Student: The site on this target, a bacterial Fe-S metabolism associated domain-containing protein, mixes greasy side chains with charged and polar ones. How can a 94-residue minibinder cover the first kind without stranding the others away from water?

Target: MTFDEKIKEYKEHIEVLKDIDKLEVYQWLIGLGKKLTDDSLSETKHTEDNRVSRCQFDLFVDKEDNKFKAWSNAMIAAGYAYILVDIFNSMTEEEFMNTTVEDFKKMKLDEMLTMNRQTGFYQMIEMMLNKS

Starting binder: SPSEKLIEELKKRLEKIKKEVEEIEKKGVYEYKKVTKLFTKANKIEKVAKKLAKKAKGKDEKFYKKAKKFLKEISETLDRILQAMQKALQLMSQ

Backbone model:
Amino acid sequence: MTFDEKIKEYKEHIEVLKDIDKLEVYQWLIGLGKKLTDDSLSETKHTEDNRVSRCQFDLFVDKEDNKFKAWSNAMIAAGYAYILVDIFNSMTEEEFMNTTVEDFKKMKLDEMLTMNRQTGFYQMIEMMLNKS
Amino acid sequence: SPSEKLIEELKKRLEKIKKEVEEIEKKGVYEYKKVTKLFTKANKIEKVAKKLAKKAKGKDEKFYKKAKKFLKEISETLDRILQAMQKALQLMSQ
């Protein structure tokens, strides 16, 4: 599945759930957080350099085996981390080099999140874009 | 004004929700149905407050700032409710 197709599917899924009940979006994120554990970031990489410091809970992101991986002790944070890891791992090298934080802001994948969670969401994007 | 009276009523409703969340946190009794009802109430307050802020933007700057500050308070309360929901789900799975 391409980068553009993943973005479209996530946006459509979020909009469908929001139309039903905003609570459904958070329940879905909790479910995605459980999926993150299937291939999560190794504990040795749970370091301060890899910490999303704006997240109220523990959230780490890094590259491992040429893939982005993340880990969190909070299920909603793990949920949005799963979305970001899935999206970034779908990017071609050209897409990764040409995509900016401002492009992600235009996608509005975070509109359902509370204000404080949006801060951690975008810090994680910035960190991932700066990984080589 | 009607908008100011409405936002003050919404603030009173949010204070009741905050007290219920505080009691849940203090007693450590996390009931999923109670927590999700609190989420729904706070979310409804947020929807109305967003409409009030949007209506005031560019027309009543003083009220707009008041509404935006209130929206931040609602968001913080929603975060606390979501944490309680995660705890309720964790306890149900034990």

Tutor: We can follow the swaps, comparing each round with the incumbent, the best design so far. Structures and outcomes alike come from a computer model of the interface, with nothing measured in a lab.

Student: Round one is N43S+L71R+D79H.

Tutor: It ranks lower than the start. The swaps shorten a side chain on binder helix 2, and add a base and remove an acid on helix 3. Neither design docks reliably, so contacts cannot explain the drop.

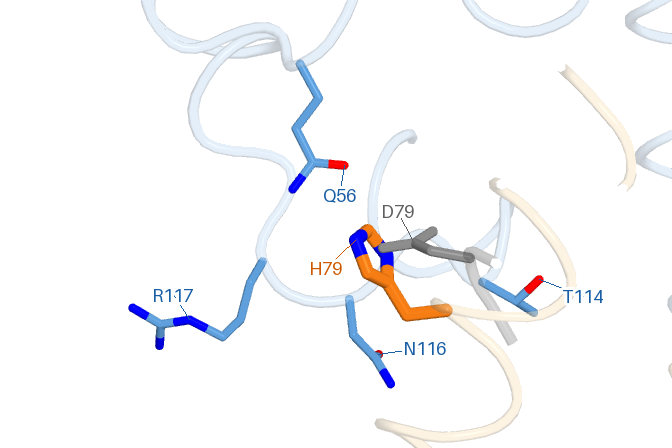
D79H near target Gln56, Thr114, Asn116 and Arg117, with the old side chain gray, the new orange and target residues blue, as in all close-ups. Only one of the repeated predictions is pictured each time, with dashes for its possible hydrogen bonds; a bond that most other predictions lack is treated as absent in the text.

Student: What about T36I+E76Q+Q83H?

Tutor: This also ranks lower. Helix 2 loses a hydroxyl, while helix 3 loses a charge and gains an imidazole. The placement remains uncertain.

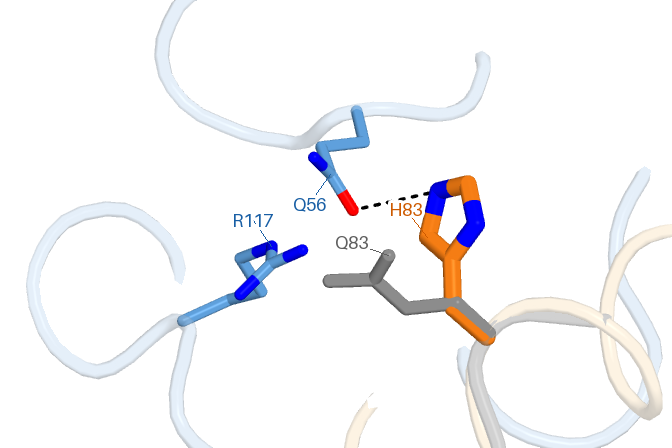
Q83H near target Gln56 and Arg117, with the old binder laid onto the new pose.

Student: And T36I+E46Q+Q83M?

Tutor: Lower again, with no dependable contacts. It shares T36I with the previous round, but neither isolates that swap.

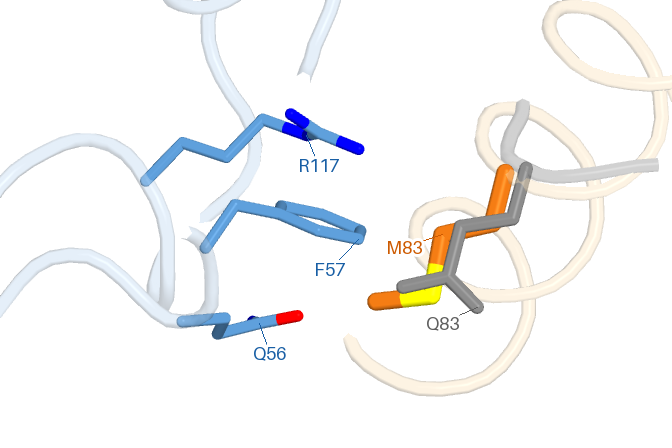
Q83M near target Gln56, Phe57 and Arg117.

Student: How does M85L fare?

Tutor: It ranks about level, so the start stays. Trading a flexible hydrophobic side chain for a branched one on helix 3 leaves the docking unresolved.

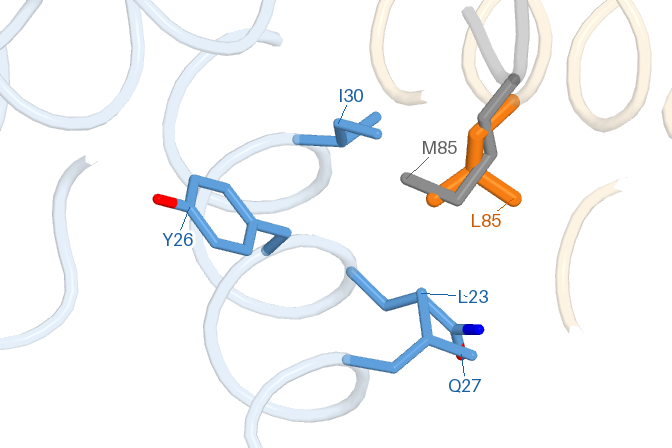
M85L near target Leu23, Tyr26, Gln27 and Ile30.

Student: Next is D79S+L89Y.

Tutor: The pair ranks lower. On helix 3, an acid becomes a small alcohol and leucine becomes a large aromatic, without settling the pose.

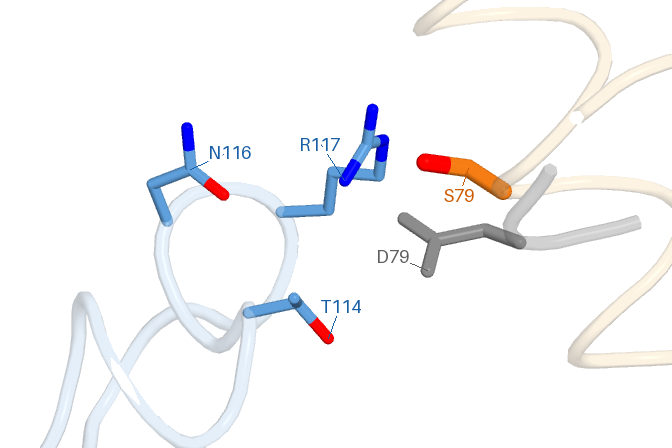
D79S near target Thr114, Asn116 and Arg117.

Student: What does Y32S+F39I do?

Tutor: It lowers the ranking. Helix 2 gives up two aromatic rings, though the placement is too doubtful to say what they touch.

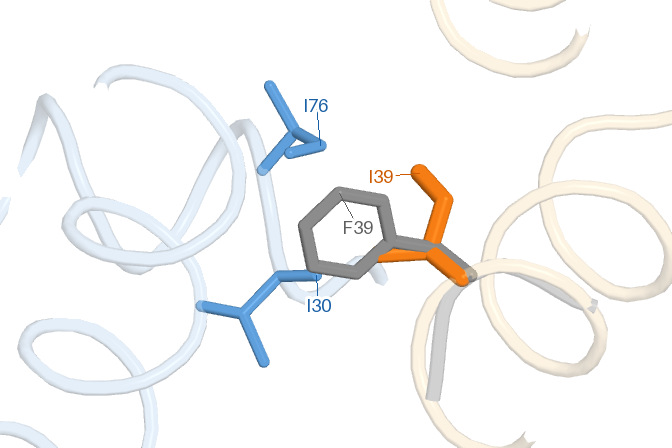
F39I near target Ile30 and Ile76, with the old binder laid onto the new pose.

Student: And Q86F?

Tutor: That ranks lower too. A helix 3 amide becomes a ring with no hydrogen-bonding group, and there is still no trustworthy interface to interpret.

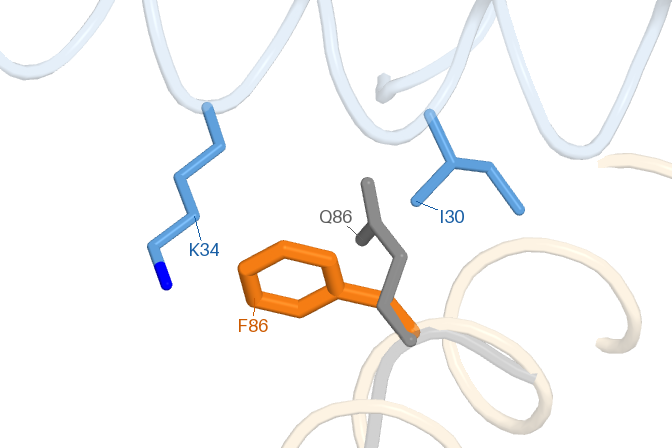
Q86F near target Ile30 and Lys34, with the old binder laid onto the new pose.

Student: Round eight is D79K+M85F.

Tutor: It comes out lower, leaving the start as incumbent. The charge at binder position 79 is reversed and 85 grows bulkier, but the binder's location stays unclear.

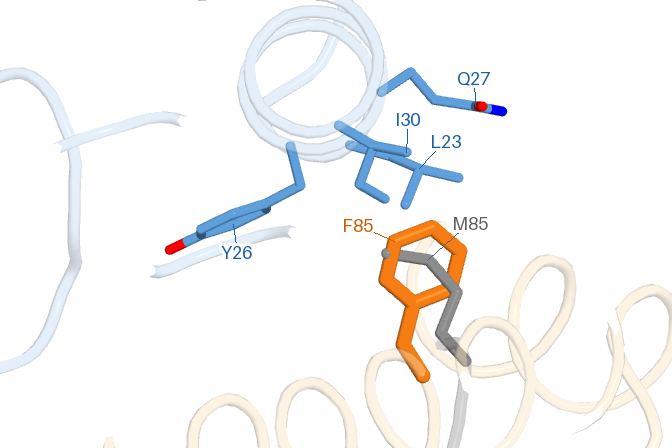
M85F near target Leu23, Tyr26, Gln27 and Ile30.

Student: What about S75D?

Tutor: It ranks far higher and becomes the incumbent. With serine there is no reliable pose. Now binder Asp75, on helix 3, rests against target Thr114 and Met115 and hydrogen-bonds to the Met115 backbone. A carboxylate is a good acceptor for a backbone NH, so it plausibly fixes where the helix lies.

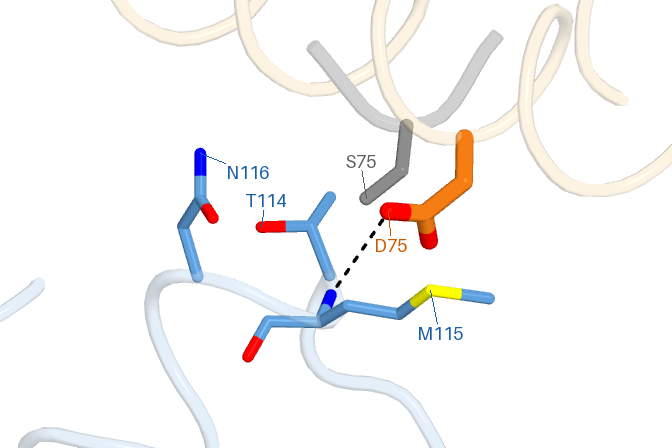
S75D near target Thr114, Met115 and Asn116.

Student: With Asp75 carried forward, what does Q86N do?

Tutor: The ranking is essentially unchanged, and the swap is not kept. Binder Gln86 touches target Ile76 and hydrogen-bonds to the backbone of target Met75 and Ile76. The shorter asparagine keeps the Met75 bond and lies against target Ala74, while binder Gln90 gains a bond to the backbone of target Asn73. The gains may offset the losses.

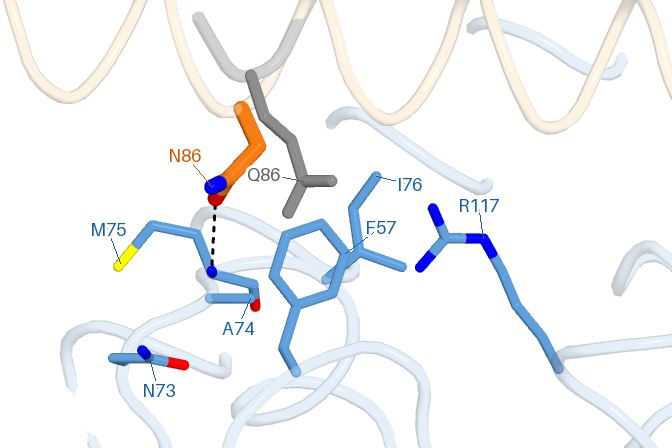
Q86N near target Asn73, Ala74, Met75 and Ile76.

Student: Next is Y32A+M85F.

Tutor: That ranks far lower. Binder Tyr32 hydrogen-bonds to target Gln27, whereas alanine finds no lasting partner. Binder Met85 touches target Leu23, and phenylalanine extends to Gln27 and Ile30 as well, but binder Leu89 loses target Ile30 and Met75. New bonds from binder Asp75 and Asp79 to target Asn116 do not rescue it. The missing tyrosine, crowding by the new ring, or both could be responsible.

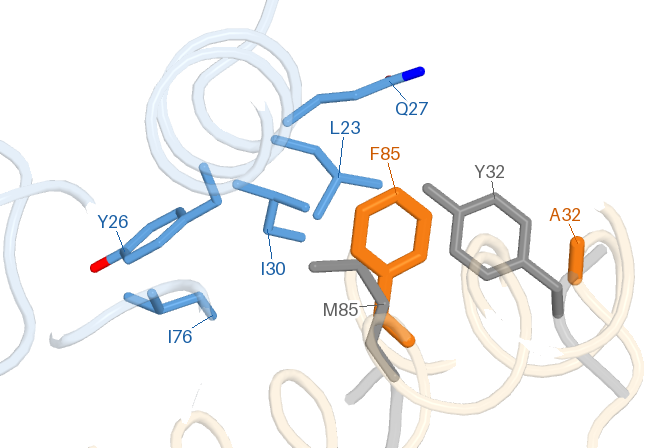
Y32A+M85F near target Leu23, Tyr26, Gln27 and Ile30.

Student: How does L82F fare?

Tutor: Far lower. Binder Leu82, on helix 3, nestles against target Tyr26 and Ile76, and with phenylalanine the docking becomes uncertain. Both side chains are hydrophobic, so shape or size is the likely problem.

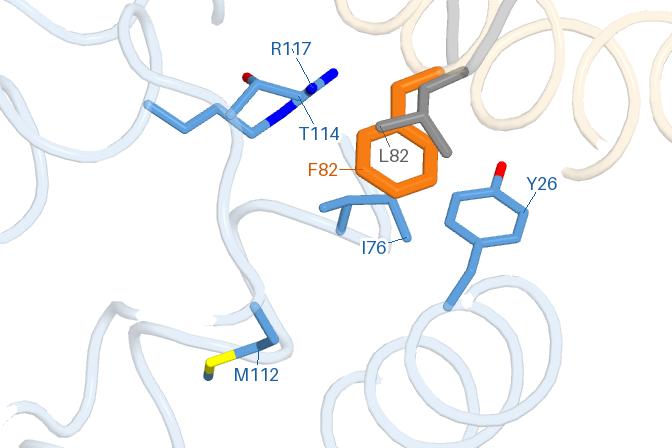
L82F near target Tyr26, Ile76, Thr114 and Arg117.

Student: And L82W?

Tutor: It too ranks far lower. Leucine's packing again gives way to an unreliable pose, suggesting that this spot cannot accommodate a large, rigid ring.

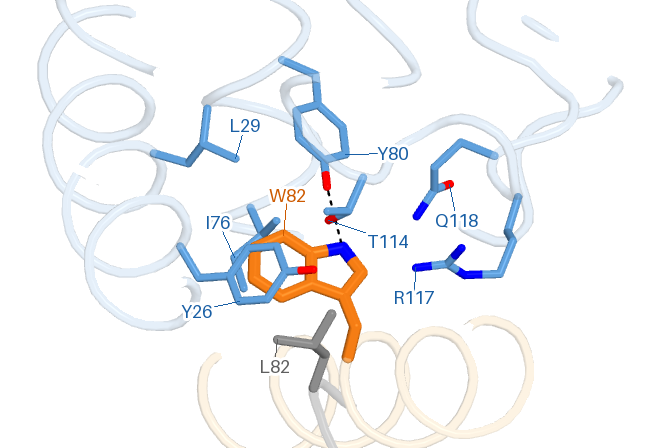
L82W near target Tyr26, Ile76, Tyr80 and Arg117.

Student: Round fourteen is Q86A+L89N.

Tutor: The design ranks far lower and no longer has a settled placement. Alanine cannot make the side-chain hydrogen bonds of binder Gln86, and asparagine puts a polar group where binder Leu89 meets the greasy target Ile30 and Met75. Either loss could matter.

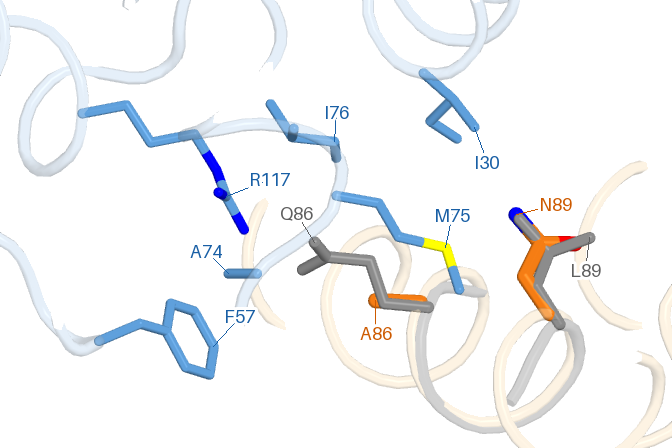
Q86A+L89N near target Ile30, Ala74, Met75 and Ile76, with the variant laid onto the earlier design's pose.

Student: What about T40S+D79E?

Tutor: This ranks higher, and both swaps join the incumbent. On binder helix 2, Ser40 keeps threonine's hydrogen bond to target Asp21. Binder Glu79, like aspartate, lies against target Thr114, hydrogen-bonds to Gln56 and Thr114, and forms a salt bridge with Arg117. The longer acid might reach more comfortably, but the unchanged partners do not explain the gain, and neither swap can take sole credit.

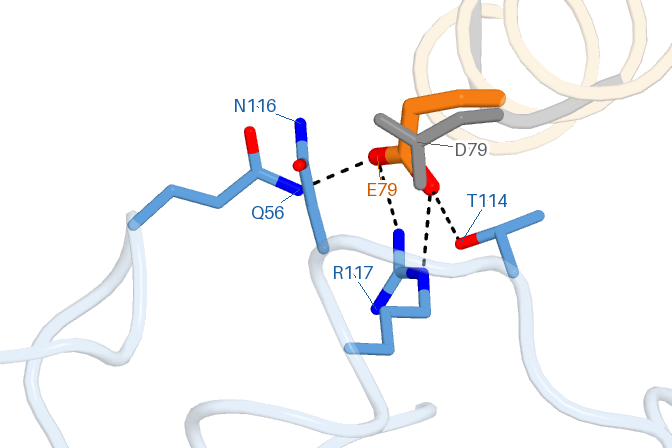
D79E near target Gln56, Thr114, Asn116 and Arg117.

Student: What does F39I do on this incumbent?

Tutor: It sends the ranking far lower. Binder Phe39, on helix 2, spreads across target Lys22, Leu23 and Tyr26, and with isoleucine the pose is in doubt. In this design, the ring's broad surface may be needed to hold the helix down.

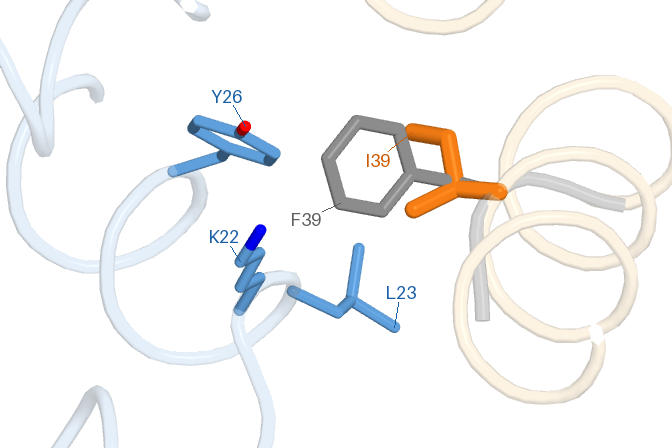
F39I near target Lys22, Leu23 and Tyr26.

Student: And L82A?

Tutor: Far lower as well. Alanine still touches target Tyr26 but loses leucine's contact with Ile76, probably leaving a gap. Together with the aromatic swaps, this suggests that binder position 82 needs a medium-sized hydrophobic side chain.

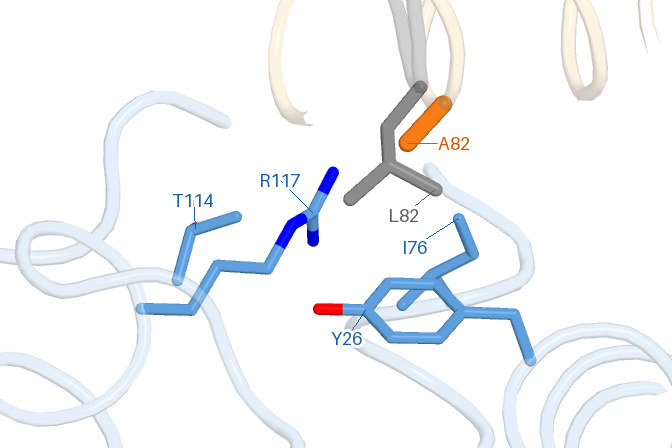
L82A near target Tyr26, Ile76, Thr114 and Arg117.

Student: Next is F39I+Q86D+L89V.

Tutor: It ranks far higher, and all three are carried forward. In the outgoing incumbent, binder Gln86 merely touches target Ala74, without its earlier backbone bonds. Asp86 contacts target Ala74 and Ile76, hydrogen-bonds to the backbone of Met75 and Ile76, and forms a salt bridge with Arg117. Target Met75 and Ile76 begin a helix, where free NH groups generally welcome a negative charge.

Binder Val89 keeps leucine's partners, target Ile30 and Met75. Binder Ile39 retains target Leu23 and Tyr26 but gives up Lys22, which binder Asn43 now touches. Binder Leu78 gains target Thr114, binder Glu79 leans against target Arg117 while losing its Gln56 bond, and binder Met85 leaves target Leu23.

Asp86 is a tempting explanation, but no round isolates it. Since F39I alone ranks far lower, its companions evidently compensate for it or change how it fits.

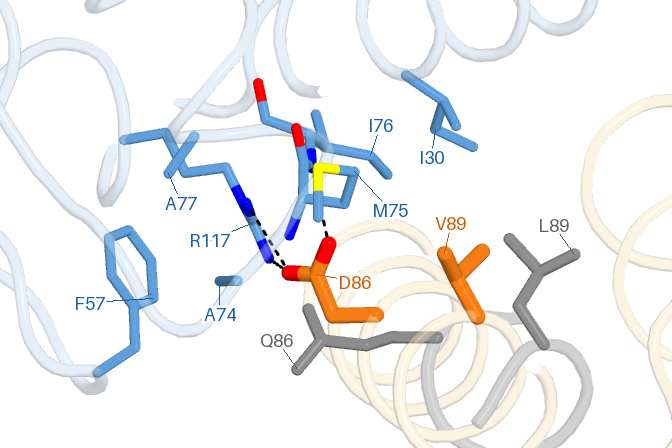
Q86D+L89V near target Ile30, Ala74, Met75, Ile76 and Arg117.

Student: How does Y32Q+E79W fare?

Tutor: It ranks far lower, with no dependable docking. Tryptophan cannot reproduce binder Glu79's salt bridge to target Arg117, and it brings bulk beside target Thr114. Glutamine may also be too short to replace binder Tyr32's bond to target Gln27. The two effects cannot be separated.

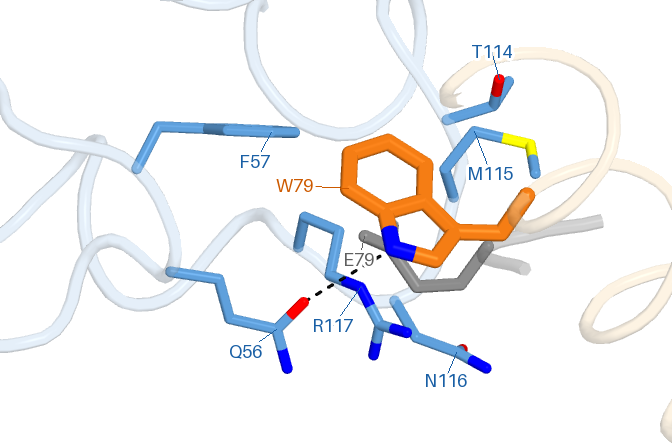
E79W near target Gln56, Thr114, Asn116 and Arg117.

Student: Which design is best overall?

Tutor: The incumbent from round eighteen, carrying F39I+T40S+S75D+D79E+Q86D+L89V. It ranks far higher than the start, and its interface is predicted with confidence.

Final binder: SPSEKLIEELKKRLEKIKKEVEEIEKKGVYEYKKVTKLISKANKIEKVAKKLAKKAKGKDEKFYKKAKKFLKEIDETLERILQAMDKAVQLMSQ

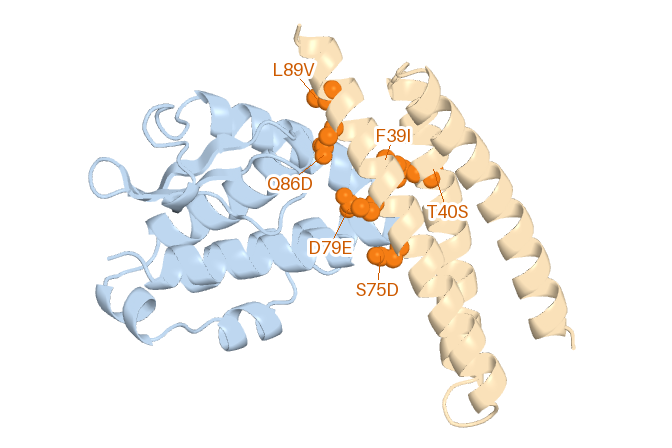
The whole final complex, with the target pale blue, the binder pale orange and side chains that differ from the start as orange spheres.

Student: So what does this target want from a binder?

Tutor: The predictions favor acids along helix 3, beside a closely fitted hydrophobic patch. Binder Asp75 bonds to the backbone of target Met115 and is the only gain traced to a single swap. Binder Glu79 and Asp86 share target Arg117, with Asp86 also meeting the backbone of target Met75 and Ile76.

For the patch, they favor leucine at binder position 82, against target Tyr26 and Ile76. Around it, binder Ile39, Met85 and Val89 cover target Leu23, Tyr26, Ile30 and Met75. Helix 2 supplies polar partners whose individual worth is less certain: binder Tyr32 for target Gln27, binder Ser40 and Asn43 for target Asp21, and binder Glu46 for target Lys22.

The predictions disfavor alanine or a large ring at binder position 82, and Ile39 without its accompanying swaps. On the weaker evidence of combined swaps, they also discourage removing Tyr32 or the acid at 79, putting phenylalanine at 85, and stripping the polar group from 86 while making 89 polar.